# Minibinder design review: ubiquitin-conjugating enzyme E2 6

The target is ubiquitin-conjugating enzyme E2 6, a member of the family that carries activated ubiquitin for transfer to other proteins.

Target sequence: MASKGATKRLTKEYKNLVESPIPYIVAKPLESNILEWHYILTGPPESPYFGGQYHGKVIFPSEYPYKPPGIIMTTPNGRFATDRRLCLSYSDFHPDLWNPSWSVATILNGLLSFMLETQPTSGSIETTIKEKKLLASKSHLFNLNNRHFICNQLQITTI

The site spans a helical face from K130 to F149, strand residues I40, T42 and Q53, and loops bearing Y24, F50 and L154.

The starting design is an 84-residue helical minibinder: SKEEEAEKLIKELEKAIKAGDKKKFKKLLIRFFEIYADMMGSDDEEEEKEAERQYEKLIKLLVENGLAKKNGDLSTFFSAIMNQ

Here is the predicted structure of the unmutated complex.
Amino acid sequence: MASKGATKRLTKEYKNLVESPIPYIVAKPLESNILEWHYILTGPPESPYFGGQYHGKVIFPSEYPYKPPGIIMTTPNGRFATDRRLCLSYSDFHPDLWNPSWSVATILNGLLSFMLETQPTSGSIETTIKEKKLLASKSHLFNLNNRHFICNQLQITTI
Amino acid sequence: SKEEEAEKLIKELEKAIKAGDKKKFKKLLIRFFEIYADMMGSDDEEEEKEAERQYEKLIKLLVENGLAKKNGDLSTFFSAIMNQ
């Protein structure tokens, strides 16, 4: 259950995202749970992810913004392991590095930027550029096969 | 050929967009991405390049019809179409 402060902050942050969309990124909280957000990243041009759409989750603690969220990637992508929490400087793996002034927009931009880098981290995987391109081409059908539960809840659609 | 089928699908997608036929549009997109993934999985570099050209044609079609941004950003497109 979200605190009153977390709810107020996240409601404002969603409004900001709608009013000032981030290129290649959409995100929306579940209607039933403002602490669970789903995002879709679109692979930018001139990256091995071009042609792909990548679905994942950001799970906020009730103490947000004083504690960092967990970040999960669901769509196979060749950069991040799927269906487990990613170890990032702005995630719950590194609470000592968390800055409470960071917004959802900052977190998602950081996620995309880190995806485009090649530096390993706990939760990253090592694949070739060809493997990443193949996974990008398969991402649309993968996301469609997952759509019944999450897309109906969020009205966020891949293909 | 797969290239010819992809080109045909893009033409059929355009017809479905102009007709407002969301059900047919979804069906054609699924088939396009099946072909796209198959082409990208081949050992033939020229087929991979052709698949990328076909994907760019899809993006162009979507941009021309107000369904995508010129930079190829599809993040908002399917949310608006598929949930209607």
């Amino acid at each position: 259950m979200a605190s009153k402060g977390a709810t107020k902050r996240l409601t404002k942050e969603y409004k900001n995202l709608v009013e000032s969309p981030i290129p290649y990124i959409v995100a929306k909280p579940l209607e039933s749970n403002i602490l669970e957000w789903h995002y879709i990243l679109t692979g930018p041009p001139e990256s091995p992810y071009f042609g792909g759409q990548y679905h994942g989750k950001v799970i906020f603690p009730s103490e947000y913004p004083y504690k960092p969220p967990g970040i999960i990637m669901t769509t196979p992508n060749g950069r991040f392991a799927t269906d487990r929490r990613l170890c990032l400087s702005y995630s719950d793996f590194h609470p000592d590095l968390w800055n409470p002034s960071w917004s959802v927009a900052t977190i998602l931009n950081g996620l995309l930027s880190f995806m485009l880098e090649t530096q390993p981290t706990s939760g990253s995987i090592e694949t070739t550029i060809k493997e990443k391109k193949l996974l990008a081409s398969k991402s649309h059908l993968f996301n469609l096969n997952n759509r019944h539960f999450i897309c109906n809840q969020l009205q966020i659609t891949t293909i | 050929s797969k290239e010819e089928e992809a080109e045909k699908l893009i033409k059929e997608l355009e017809k479905a967009i102009k007709a407002g036929d969301k059900k047919k549009f979804k069906k054609l997109l699924i088939r396009f991405f099946e072909i796209y993934a198959d082409m990208m999985g081949s050992d033939d570099e020229e087929e991979e390049k052709e698949a990328e050209r076909q994907y760019e044609k899809l993006i162009k079609l979507l941009v021309e019809n107000g369904l995508a941004k010129k930079n190829g950003d599809l993040s908002t497109f399917f949310s608006a179409i598929m949930n209607q």

Its helix 2 lies along the target's helical face, helix 3 reaches F50 and K133, and the following loop meets Y24 before leading into helix 4. All structures and binding effects here come from computational prediction, without laboratory measurement. Each candidate is made from, and compared with, the parent, meaning the best design so far.

## Helix 3 and target K133

The predicted effect of E52K is much weaker binding. In the parent, binder E52 forms a salt bridge with target K133. The lysine rests against target F50 but puts a positive charge near K133, and binder I30 loses contact with target L144. Turning attraction into repulsion plausibly explains the loss.

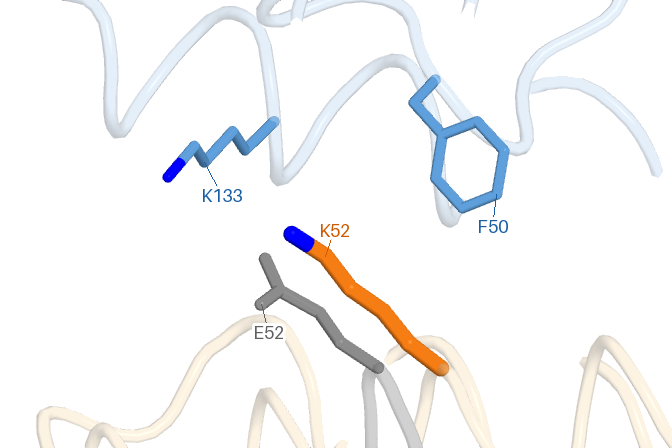
E52K is shown with the old side chain in gray, the new one in orange, and target F50 and K133 in blue. Here and below, any dashes link polar atoms that lie close in one sampled model; the text follows the consensus of the predictions, so the two can differ.

## The binder loop at target Y24

Predicted binding after N71D + D73T is better than that of the parent. Both positions stay against target Y24, but the hydrogen bond to its backbone now comes from D71 instead of position 73. The binder shifts: G72 takes over from L74 in making a backbone hydrogen bond to target Q53, E52 meets target F50, and S75 gives up contacts with target V26 and T42. The loop may be better seated, though neither replacement can be credited alone. This candidate becomes the parent.

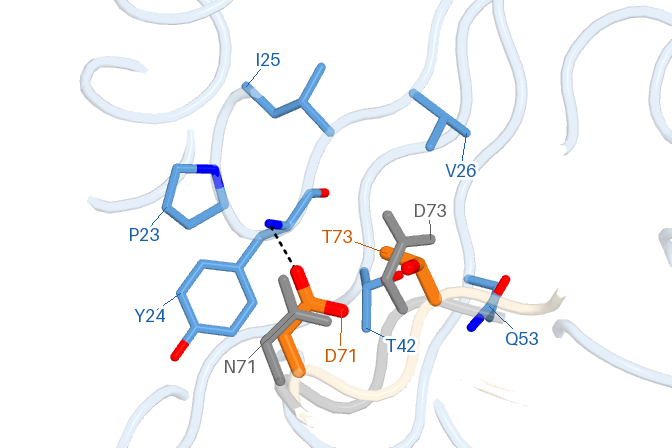
N71D + D73T appears near target Y24, T42 and Q53, with the old binder overlaid on the new pose.

Owing to D71V, the modelled complex weakens sharply. Valine cannot make the aspartate's hydrogen bond to the target Y24 backbone and only grazes target V26. As the binder moves, M40, S42 and Y55 lose their respective contacts with target K133, K130 and F50. This suggests that D71 helps position the whole binder.

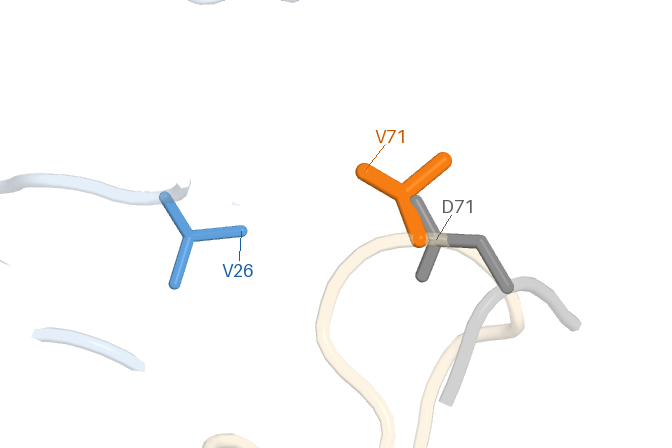
D71V is drawn beside target V26, with the old binder overlaid on the new pose.

## Helix 4 near target L154

With N83V, binding is predicted to be neither stronger nor weaker. The asparagine lies against target L154 and the valine against C151, apparently an even exchange. The parent is kept.

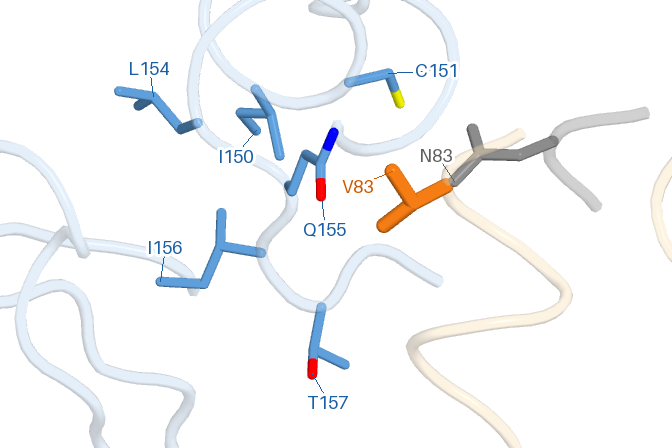
N83V is shown with target I150, C151 and L154 through T157.

Computed binding after A80L is on par with that of the parent. Neither side chain keeps a consistent contact with the target, so the added hydrophobic bulk probably has nothing to bury against. A salt bridge appears between binder E48 and target K133 without evident benefit, and the replacement is not retained.

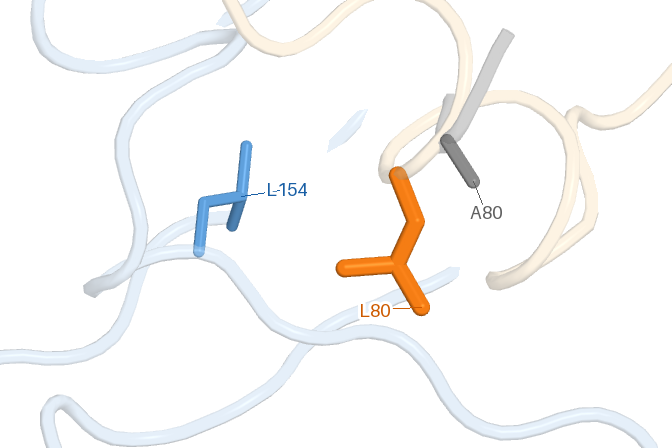
A80L is shown with target L154.

## Helices 2 and 3 at target S137 and F50

Owing to M40S, the complex is predicted to weaken greatly. Binder M40, in helix 2, stretches across target K133 and S137. The short serine hardly reaches S137, and the binder shifts. Methionine's length probably lets it cover the aliphatic part of the lysine.

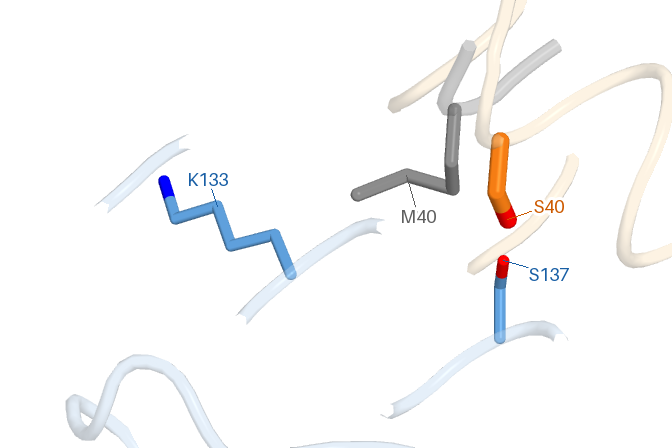
M40S is drawn with target K133 and S137.

The expected effect of M40L is far weaker binding. Leucine keeps the contact with target S137 but misses K133. At target K130, a salt bridge from binder D43 appears while the backbone hydrogen bond from S42 disappears. Together with the serine result, this suggests that the position needs reach, which hydrophobicity alone cannot replace.

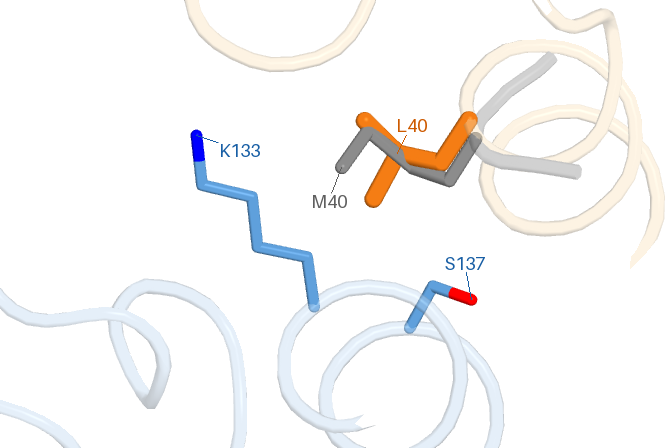
M40L is drawn with target K133 and S137.

Predicted binding after Y55T is far worse than that of the parent. The helix 3 tyrosine lies on target F50 and G51, where glycine leaves room for a broad ring. The threonine candidate cannot be placed reliably on the target, so lost aromatic packing is a reasonable but unconfirmed explanation.

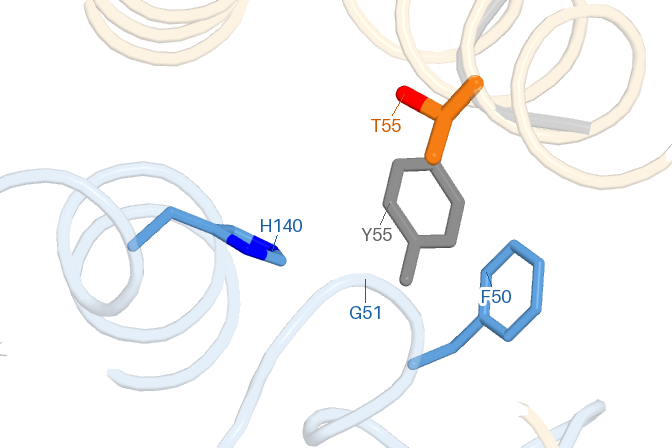
Y55T is overlaid on the parent's pose beside target F50, G51 and H140.

## Helices 2 and 4 at target L134 and Q153

Owing to G41Y + S79L, the computed complex weakens severely. In the parent, G41 in helix 2 just brushes target L134, and S79 in helix 4 hydrogen-bonds to target Q153. Tyrosine might crowd the end of helix 2, and leucine has no hydroxyl to bond with. No dependable binding arrangement emerges, however, and the two effects cannot be separated.

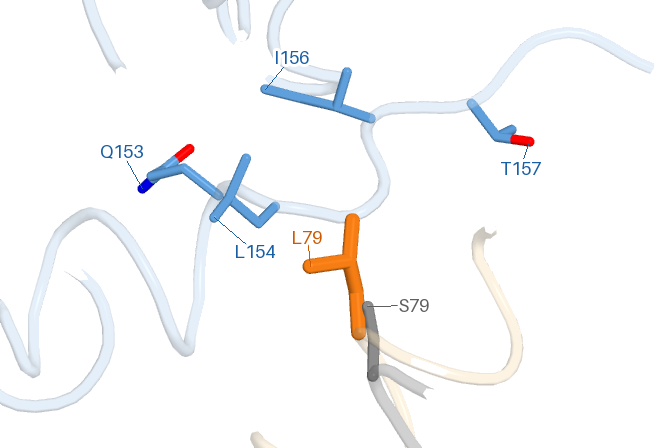
S79L is shown with target Q153, L154, I156 and T157.

## The binder loop around target Y24 and Q53

The predicted effect of A6L + T73D is much weaker binding. Binder position 6, in helix 1, has no lasting target contact before or after. Position 73 leaves target Y24 and only skims T42. The pose changes, and the losses include binder D71's bond to the Y24 backbone and M40's packing on target K133. Repulsion between D71 and D73 could unsettle the loop, but an effect of L6 on the binder's fold cannot be excluded.

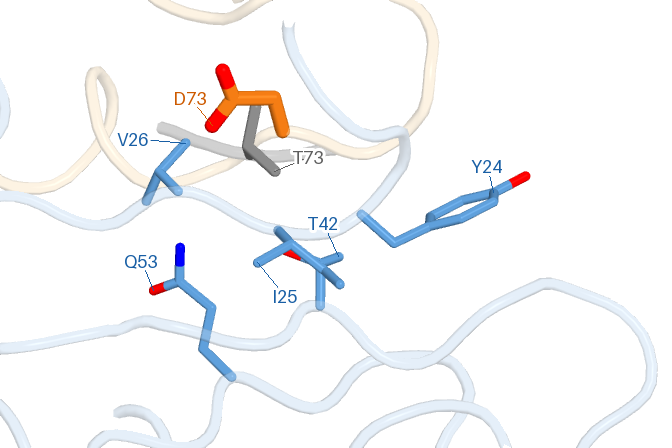
T73D appears with target Y24, I25, V26, T42 and Q53.

Modelled binding after E56Y + D71V is far worse than that of the parent. Binder position 56, in helix 3, touches target F50 with either side chain, while V71 moves to target P23 and lacks the bond to Y24. The shifted binder gains contacts at target L144 and I40 but loses the same M40, S42 and Y55 contacts as with D71V alone. E56Y evidently does not rescue that replacement.

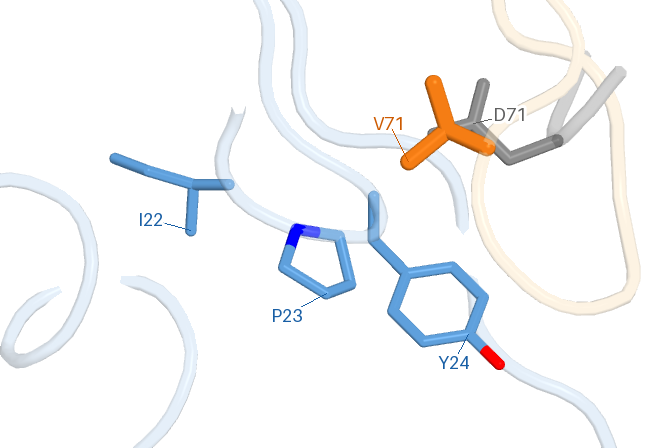
D71V is drawn with target I22, P23 and Y24, with the old binder overlaid on the new pose.

Owing to G72Y, the complex is expected to weaken. The tyrosine keeps glycine's backbone hydrogen bond to target Q53 and adds packing on P45 and F50, with further contacts appearing elsewhere. These gains do not explain the result. The loop may need a backbone shape that glycine adopts more easily.

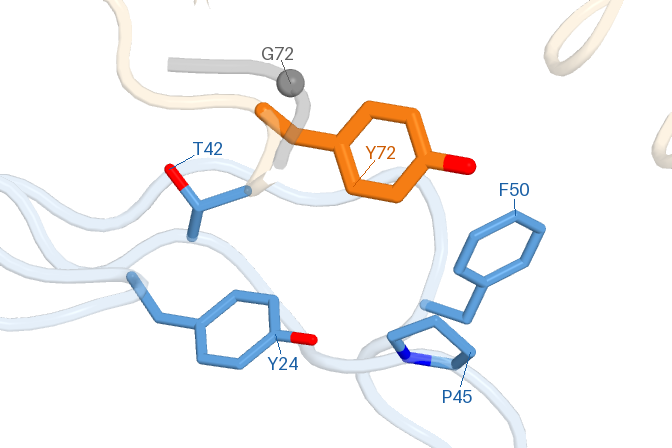
G72Y is shown with target Y24, T42, P45 and F50.

## Helix 2 over target S137

The predicted effect of Y36Q + A80L is far weaker binding. Binder Y36 rests on target S137, whereas glutamine scarcely reaches it, and neighbouring A37 loses its S137 contact too. Position 80 still has no stable target contact. Since A80L alone is about neutral, the missing ring at 36 is the probable cause.

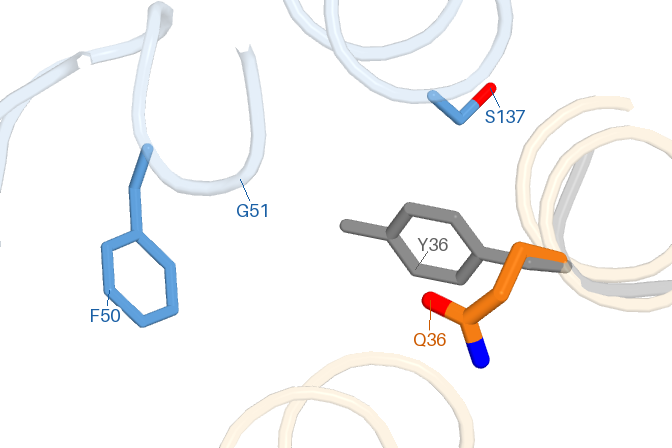
Y36Q appears with target F50, G51 and S137.

Computed binding after A37N is worse than that of the parent. Alanine sits against target S137, while asparagine hydrogen-bonds to S137 and the K138 backbone and leans on K138. The added bonds do not account for the decline. One possibility is that they fail to repay the cost of burying a larger, polar group.

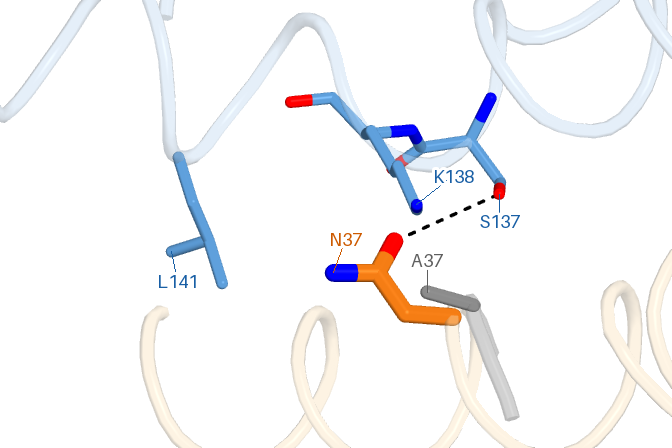
A37N is drawn with target S137, K138 and L141.

## Helix 4 near target Q153

Owing to S79Y, the modelled complex strengthens. The serine's hydrogen bond to target Q153 gives way to packing against target I40 and F149, and binder Y55 also reaches target H140. Covering this hydrophobic patch with a ring probably outweighs the lost polar contact. The replacement is carried forward.

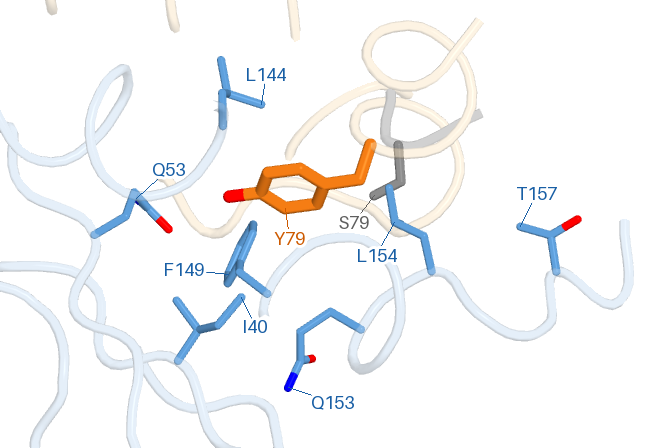
S79Y is shown with target residues including I40, F149 and Q153.

## The whole interface

The best design carries N71D + D73T + S79Y. It is predicted to bind far better than the starting design, and its interface is modelled with confidence.

Final sequence: SKEEEAEKLIKELEKAIKAGDKKKFKKLLIRFFEIYADMMGSDDEEEEKEAERQYEKLIKLLVENGLAKKDGTLSTFFYAIMNQ

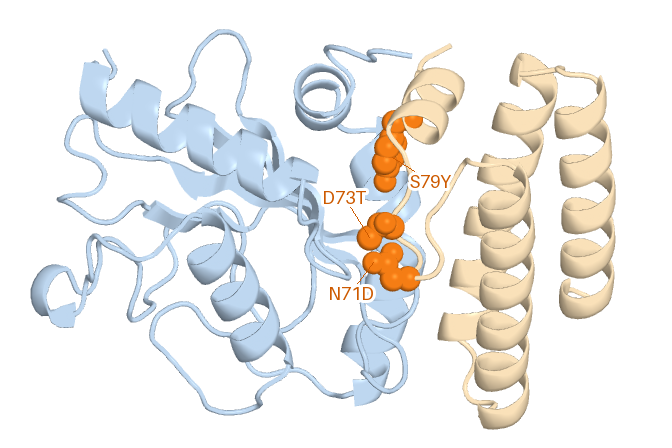
The final complex has the target in pale blue and the binder in pale orange, with side chains that differ from the start as orange spheres.

Along the target's helical face, the predictions favor an aromatic ring at binder position 36, a small alanine at 37 and a long, flexible methionine at 40. Binder I30 and F33 add packing on target L141, though neither is varied here. In helix 3, the preference is for tyrosine at 55 over target F50 and G51, and for glutamate over lysine at 52.

Around target Y24 and Q53, the favored loop combines a hydrogen-bonding aspartate at 71, glycine at 72 and threonine at 73. In helix 4, tyrosine at 79 suits target I40 and F149, while the replacements tried at 80 and 83 make little difference.

The predictions argue against positive charge beside target K133, shorter side chains at binder positions 36, 40 and 55, valine at 71, and probably aspartates at both 71 and 73. They also disfavor the larger residues tried at 37 and 72, even though these add contacts.